The target was a bacterial toxin with this sequence: MNYRISNEAFNDLEKIWLYTFENWSLKQADHYFDLLINEIEYLSKNPESGKDYSKIRKGYCRSRVKSHFIFYKINLKDKEIEIIRILHQQMDISTRLDE

The starting binder was a nanobody, numbered sequentially along its chain: QVQLVETGGGLVQAGGSLRLSCATSGFISRFYHTGWYRQAPGKERELVASILNSGYTIYADSVKGRFTISRDNAKNTISLEMNSLKPDDTAVYYCNIRRPTRSRLRNWGQGTQVTVSS

Predicted complex (target, then binder):
């Protein structure tokens, strides 16, 4: 499948990169960013590999990379996944998904 | 593929100024990491300045207060204004754009030479 990254997920990626850069290094920020992108590409090819999150949010799936969850939806008609949010595991997930 | 063309390099006296420009052949509004790197002979390529999608800017310590990065998404350009230039700033300057996908397919330009004489 193809994938699309929502504006909100773009902002999440940028904030994660910046946080990692400020607290560790450029190399670590780039590495962690690459881990997130690699998982997104993997999910586009294996959309069922994530955890079903529908009981908490209708139509959502979830995958984990280190300390972050990638939340996505599968659009079978368009043969794509949409990356909705990328949130730290310690965040208030319910509140952040409503933004 | 996005192509990059750096311009604005040249020979300048210490204390002088230059403005580098990077024109892109494609849309850059969705890139996460756009910036300028430099490489002096015998040294590794290093980050000089970066501007994030949000507009947040990052500078190497050696250039803070002297260099300013900017981006014009409507014109698909990234600029580096360099003031108070020092001989240590002598290097080939490269524009770089990192896409949100396939970070390993980084786009580099051909580079533009900046030479600062004492």
């Amino acid at each position: 499948m193809n994938y699309r990254i929502s504006n909100e997920a773009f902002n999440d990626l940028e904030k994660i990169w910046l946080y990692t850069f400020e607290n560790w290094s450029l190399k670590q920020a780039d590495h962690y960013f690459d881990l997130l992108i690699n998982e997104i590409e993997y999910l586009s090819k294996n959309p069922e590999s994530g955890k079903d999150y529908s009981k908490i949010r209708k139509g959502y799936c979830r995958s984990r990379v280190k300390s972050h969850f990638i939340f996505y939806k599968i659009n079978l008609k368009d043969k794509e996944i949409e990356i909705i949010r990328i949130l730290h595991q310690q965040m208030d997930i319910s509140t952040r998904l409503d933004e | 593929q996005v192509q990059l063309v750096e311009t604005g390099g040249g020979l300048v006296q210490a204390g002088g100024s230059l403005r580098l420009s990077c024109a892109t052949s494609g849309f850059i509004s969705r890139f996460y990491h756009t910036g300028w790197y430099r490489q002096a002979p015998g040294k590794e390529r290093e980050l000089v300045a970066s501007i994030l999608n949000s507009g947040y800017t990052i500078y190497a310590d050696s250039v803070k207060g002297r260099f300013t990065i900017s981006r014009d998404n409507a014109k698909n350009t990234i600029s580096l204004e360099m003031n108070s230039l020092k001989p240590d700033d002598t290097a080939v300057y490269y524009c770089n754009i990192r896409r949100p996908t396939r970070s390993r397919l980084r786009n580099w330009g051909q580079g533009t030479q900046v030479t600062v004489s004492s």

All structures and outcomes described here are computed predictions, and none has been tested experimentally.

## Variant 1: positions 54 and 56

The first variant combined p.Ser54Ala and p.Tyr56Val in the binder's CDR2. Ser54 had hydrogen-bonded to target Glu14, while Tyr56 had rested against target Leu18 and hydrogen-bonded to Glu22.

The predicted verdict was a loss, so the starting design remained the parent sequence. The variant could not be placed reliably on the target. Removing both hydroxyls may have cost hydrogen bonds to the glutamates, but neither substitution could be blamed alone.

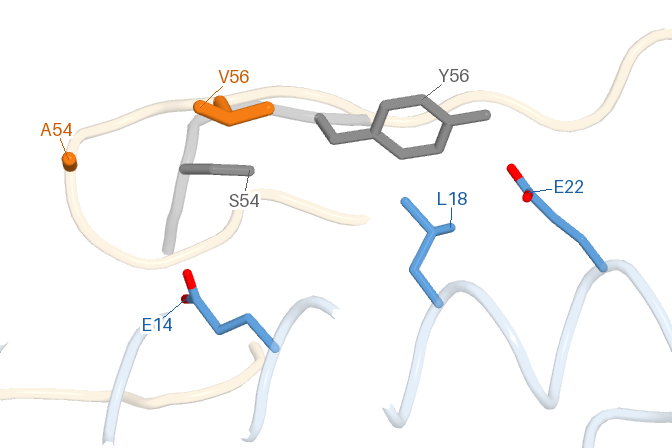
Binder p.Ser54Ala and p.Tyr56Val near target Glu14, Leu18 and Glu22, with old side chains gray, new ones orange and target residues blue. Dashes in these pictures mark polar contacts in a single prediction; the description keeps to bonds found in a majority of the models.

## Variant 2: position 32

In CDR1, p.Tyr32Asn replaced a ring that had lain against target Phe10 and Phe33.

Predicted affinity did not depart from that of the parent sequence, which was kept. Asn32 only grazed target Phe10 and Glu14. Binder Arg30 and Tyr56 each lost a hydrogen bond, while Pro100 reached target Ile5. These contacts did not explain why losing the ring cost so little.

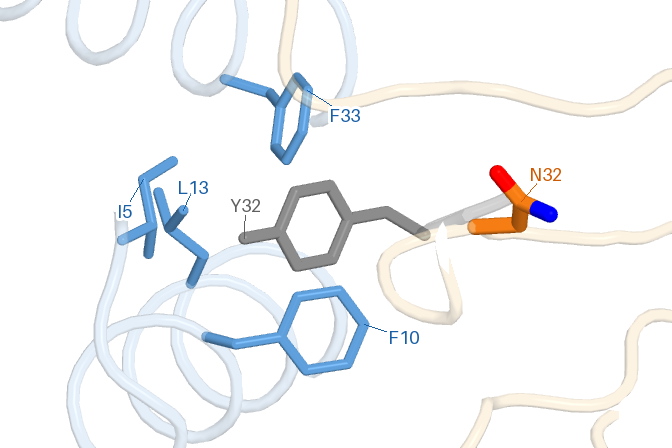
Binder p.Tyr32Asn near target Phe10 and Phe33.

## Variant 3: position 98

The CDR3 substitution p.Arg98Asn removed an arginine that had formed a salt bridge with target Asp30.

With this substitution, the complex was predicted to be as stable as before, and the parent sequence stood. Asn98 scarcely reached target Asp30, suggesting that this particular salt bridge contributed little.

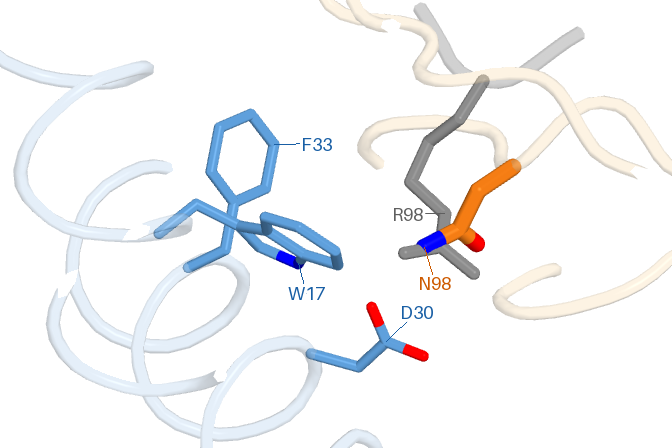
Binder p.Arg98Asn near target Asp30.

## Variant 4: position 58

In CDR2, p.Ile58Glu replaced a side chain that had nestled against target Trp17 and Phe21.

The modelled interface was less stable, and the substitution was dropped. No dependable binding pose emerged. A carboxylate is costly to strip of water, which probably made it a poor partner for these aromatic rings.

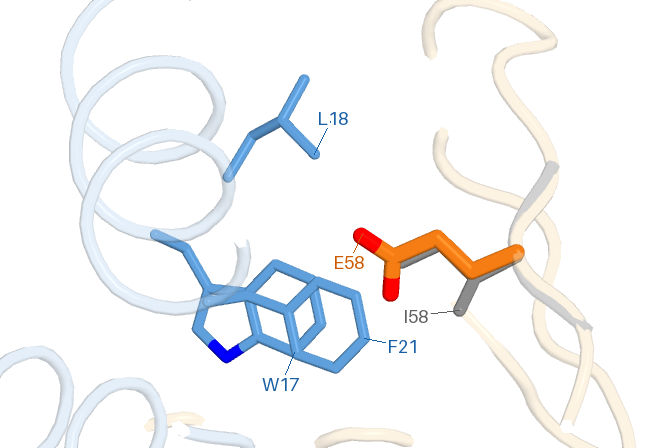
Binder p.Ile58Glu, overlaid on the earlier design's pose, near target Trp17 and Phe21.

## Variant 5: position 32

The substitution p.Tyr32Phe removed only the hydroxyl from the CDR1 ring that had contacted target Phe10 and Phe33.

The computed verdict was a gain, and this variant became the parent sequence. Phe32 kept those partners and added target Leu13, Glu14 and Trp17. Binder Arg98 and Arg102 gained packing against target Asp30 and Glu41, respectively, while binder Leu52 lost touch with target Leu18. Without a polar tip to accommodate, the ring probably settled better into this largely hydrophobic, helical patch.

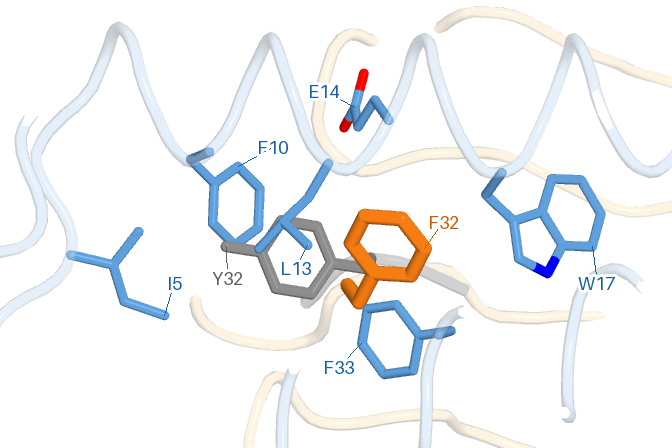
Binder p.Tyr32Phe among target Phe10, Leu13, Glu14, Trp17 and Phe33.

## Variant 6: position 52

In CDR2, p.Leu52Gly removed a side chain that had leaned on target Glu14.

Predicted affinity declined sharply from the parent sequence, which was retained. The variant had no convincing pose. Glycine offers no side chain for packing and loosens the backbone, so it may have both left a gap and unsettled the loop.

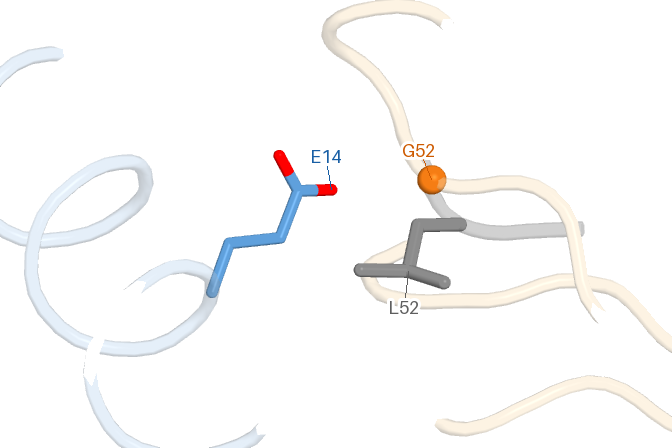
Binder p.Leu52Gly beside target Glu14.

## Variant 7: positions 32 and 54

This variant paired p.Phe32Asn with p.Ser54Thr. Binder Phe32 had filled the patch around target Phe10, Trp17 and Phe33, and Ser54 had hydrogen-bonded to target Glu14.

With both substitutions, the complex was expected to be far less stable, and neither was kept. Its binding geometry was uncertain. Losing the ring probably hurt, but asparagine had earlier matched tyrosine here, so threonine's extra methyl group may also have interfered.

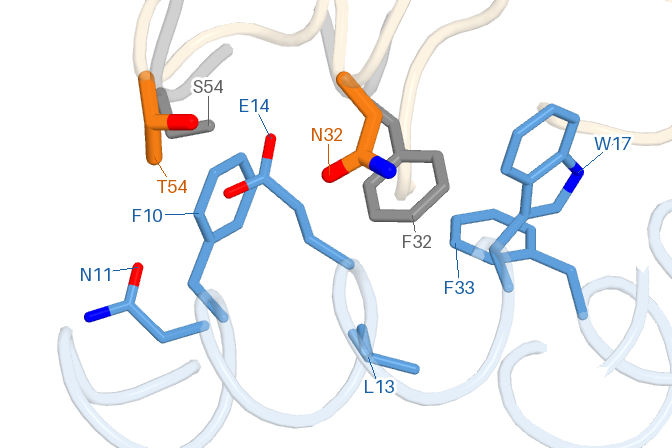
Binder p.Phe32Asn and p.Ser54Thr near target Phe10, Glu14, Trp17 and Phe33.

## Variant 8: position 100

In CDR3, p.Pro100Ala replaced a proline that had touched target Ile5 and Phe10 and made a backbone hydrogen bond to Tyr3.

The modelled interface was plausibly as stable as before, so proline stayed. Ala100 retained only target Phe10, suggesting that the contacts with the strand residues Tyr3 and Ile5 were dispensable.

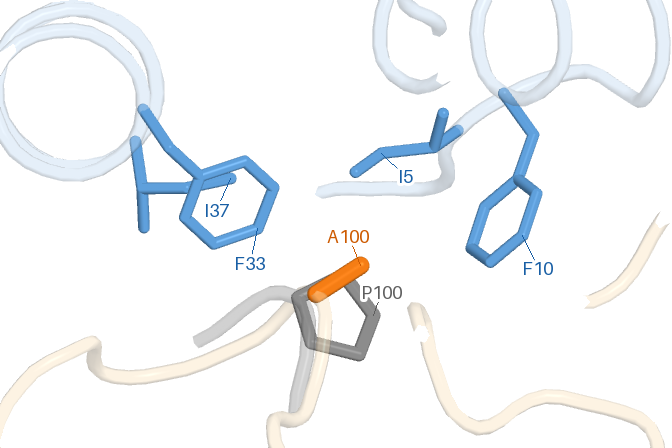
Binder p.Pro100Ala near target Ile5 and Phe10.

## Variant 9: position 58

The substitution p.Ile58Leu reshaped a CDR2 side chain that had contacted target Trp17, Leu18 and Phe21.

The predicted verdict was neutral, leaving the parent sequence unchanged. Leu58 gave up target Leu18 but held both aromatic rings. Given the glutamate result, hydrophobic character seemed to matter more than exact branching.

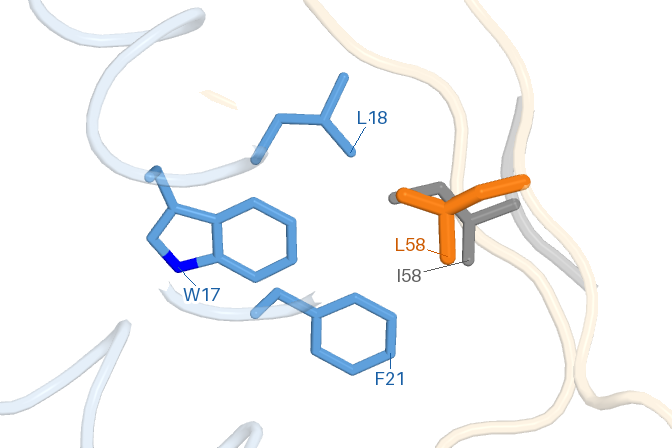
Binder p.Ile58Leu against target Trp17, Leu18 and Phe21.

## Variant 10: position 33

In CDR1, p.His33Arg replaced a histidine that had rested on target Trp17.

Predicted affinity improved greatly, and this variant became the parent sequence. Arg33 still lay against target Trp17 and added a salt bridge to Asp30, although binder Arg98 lost contact with target Phe33. The long, positively charged side chain probably suited the site because it could cover the ring and reach the carboxylate at once.

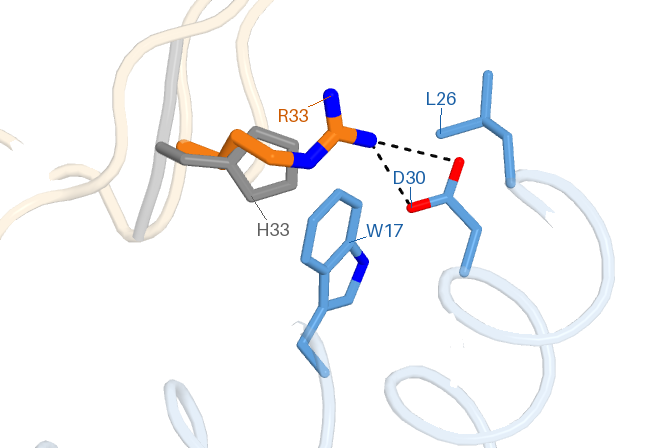
Binder p.His33Arg near target Trp17 and Asp30.

## Variant 11: positions 101 and 103

CDR3 received p.Thr101Arg and p.Ser103Glu together. Thr101 had only brushed target Tyr3, Ile37 and Glu41, and Ser103 had made no lasting contact.

With this pair, the complex was predicted to be more stable, and both entered the parent sequence. Arg101 brushed the same residues, and Glu103 had no steady partner. Binder Arg98 shifted its packing from target Asp30 to Phe33. The contacts offered no clear explanation, and neither substitution could be credited alone.

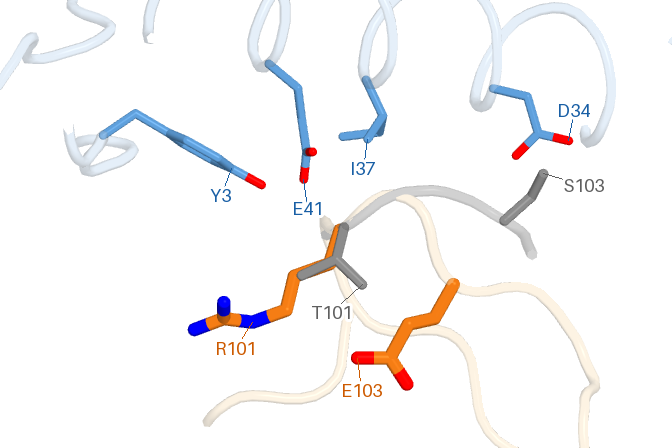
Binder p.Thr101Arg and p.Ser103Glu, shown with target Tyr3, Ile37 and Glu41.

## Variant 12: positions 31 and 33

This variant combined p.Phe31Leu and p.Arg33Tyr in CDR1. Phe31 had skimmed target Phe10, while Arg33 had covered target Trp17 and paired with Asp30.

The modelled interface was much less stable, and both were discarded. Leu31 remained peripheral, and Tyr33 kept target Trp17 but offered Asp30 only a hydrogen bond. Binder Asn53 lost its backbone bond to target Glu14, while binder Arg30 gained contacts with target Ile5 and Phe10. The missing positive charge was the likeliest cause, though it was not isolated.

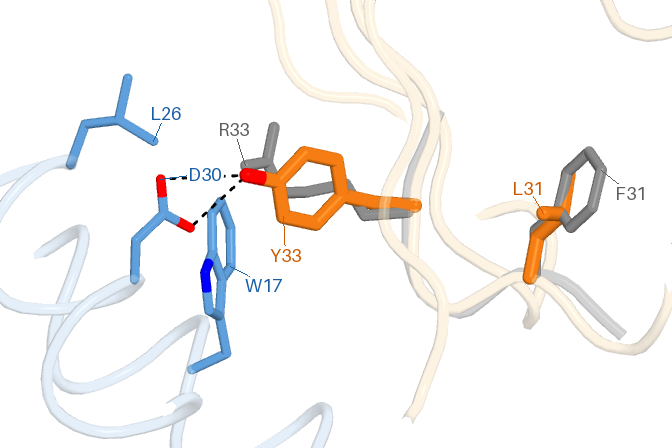
Binder p.Phe31Leu and p.Arg33Tyr, shown with target Trp17 and Asp30.

## Variant 13: position 102

In CDR3, p.Arg102Pro replaced an arginine that had engaged target Glu41 through packing, a salt bridge and a backbone hydrogen bond, while lying near the like-charged Lys45.

The computed verdict was neutral, so arginine stayed. Pro102 sat against target Ile37 and Glu41. Nonpolar contact and relief from repulsion may have offset the lost polar bonds.

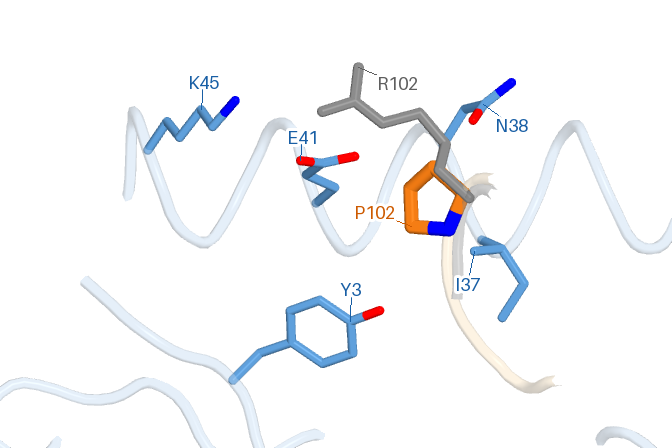
Binder p.Arg102Pro near target Ile37, Glu41 and Lys45.

## Variant 14: positions 33 and 53

Here p.Arg33Lys in CDR1 accompanied p.Asn53Trp in CDR2. Arg33 had spanned target Trp17 and Asp30, while Asn53 had touched target Phe10 and made a backbone hydrogen bond to Glu14.

Predicted affinity stayed level with the parent sequence, which was kept. Lys33 preserved the packing and salt bridge, consistent with a need for a long, positive side chain. Trp53 kept asparagine's contacts and added target Asn7 and Asn11, while binder framework Leu47 lost target Leu26. The broader contact brought no evident net benefit.

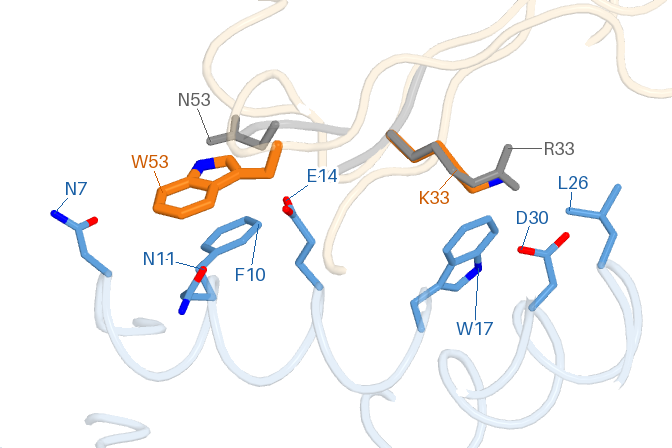
Binder p.Arg33Lys and p.Asn53Trp near target Asn7, Phe10, Asn11, Trp17 and Asp30.

## Variant 15: positions 52 and 56

CDR2 received p.Leu52Pro and p.Tyr56Phe. Leu52 had lain against target Glu14 and Trp17, and Tyr56 against target Leu18.

With these substitutions, the complex was expected to be far less stable, and neither was adopted. Phe56 held target Leu18, but Pro52 scarcely met Glu14. Binder Arg33 lost its salt bridge, and binder Leu47 moved from target Leu26 to Phe21. Proline was the likelier cause, since glycine had also fared poorly in place of this leucine.

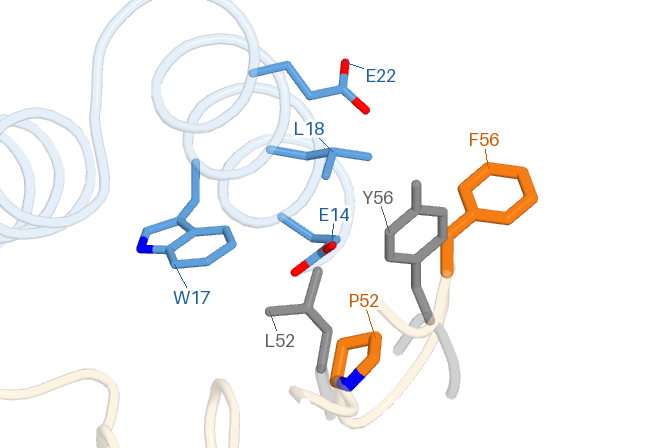
Binder p.Leu52Pro and p.Tyr56Phe near target Glu14, Trp17 and Leu18.

## Variant 16: positions 56 and 104

This variant joined p.Tyr56Thr in CDR2 with p.Arg104Gly in CDR3. Tyr56 had rested on target Leu18, whereas Arg104 had no stable partner.

The modelled interface was about as stable as before, and the parent sequence stood. Thr56 only grazed target Glu14 and Leu18, Gly104 remained unengaged, and binder Asn53 lost its backbone bond to target Glu14. A ring at position 56 therefore seemed optional in this background.

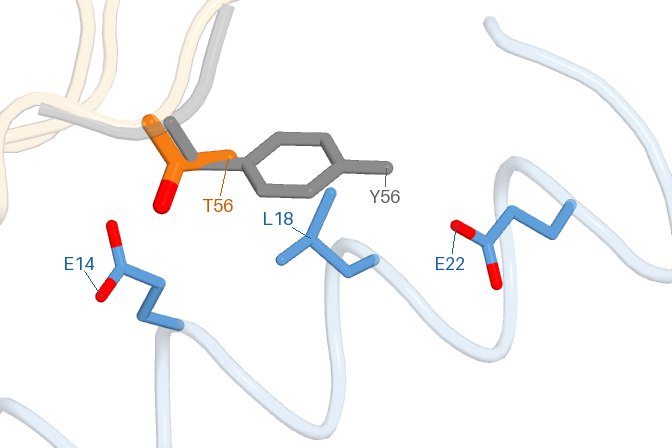
Binder p.Tyr56Thr near target Glu14 and Leu18.

## Variant 17: position 100

The substitution p.Pro100Ala was tried on the updated parent sequence, whose proline had still contacted target Tyr3, Ile5 and Phe10.

The predicted verdict was neutral, and proline was retained. Ala100 again touched only target Phe10, reinforcing the inference that the strand contacts added little.

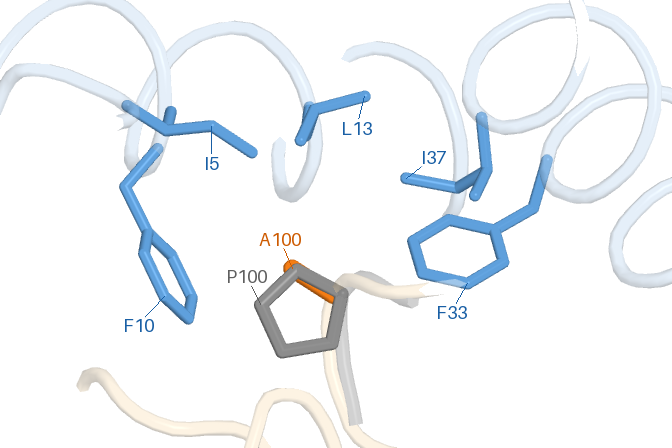
Binder p.Pro100Ala beside target Ile5 and Phe10.

## What the predictions favored

The best design came from variant 11 and carried p.Tyr32Phe, p.His33Arg, p.Thr101Arg and p.Ser103Glu. It had a confidently modelled interface and was predicted to bind far better than the starting nanobody.

Its sequence was: QVQLVETGGGLVQAGGSLRLSCATSGFISRFFRTGWYRQAPGKERELVASILNSGYTIYADSVKGRFTISRDNAKNTISLEMNSLKPDDTAVYYCNIRRPRRERLRNWGQGTQVTVSS

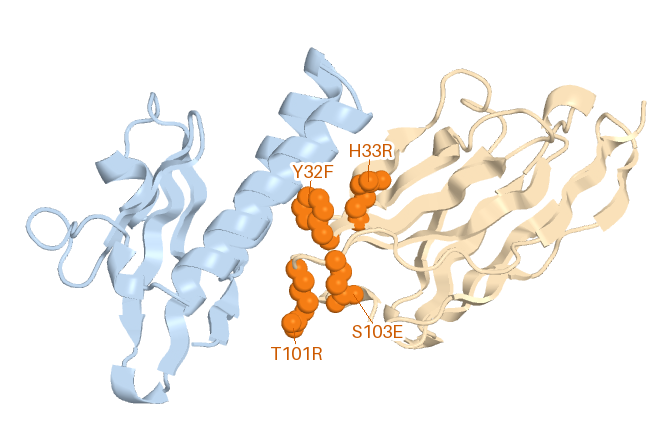
The final complex, with the target pale blue, the binder pale orange and side chains that differ from the start as orange spheres.

The predictions favored a binder that covered the target's hydrophobic helical surface and paired with a neighboring carboxylate. Binder position 32 did best with phenylalanine, set among target Phe10, Leu13, Trp17 and Phe33. Position 33 called for a long, positive side chain spanning target Trp17 and Asp30: arginine, or possibly lysine.

In the binder's CDR2, the predictions supported leucine at 52 and isoleucine or leucine at 58. Keeping Ser54 against target Glu14 looked prudent, although it was never changed alone. In CDR3, Arg101 and Glu103 were favored as a pair, while positions 98, 100 and 102 tolerated the replacements tried.

The changes to avoid were a negative charge against target Trp17 and Phe21, glycine or probably proline at binder position 52, and giving up the positive charge at binder position 33.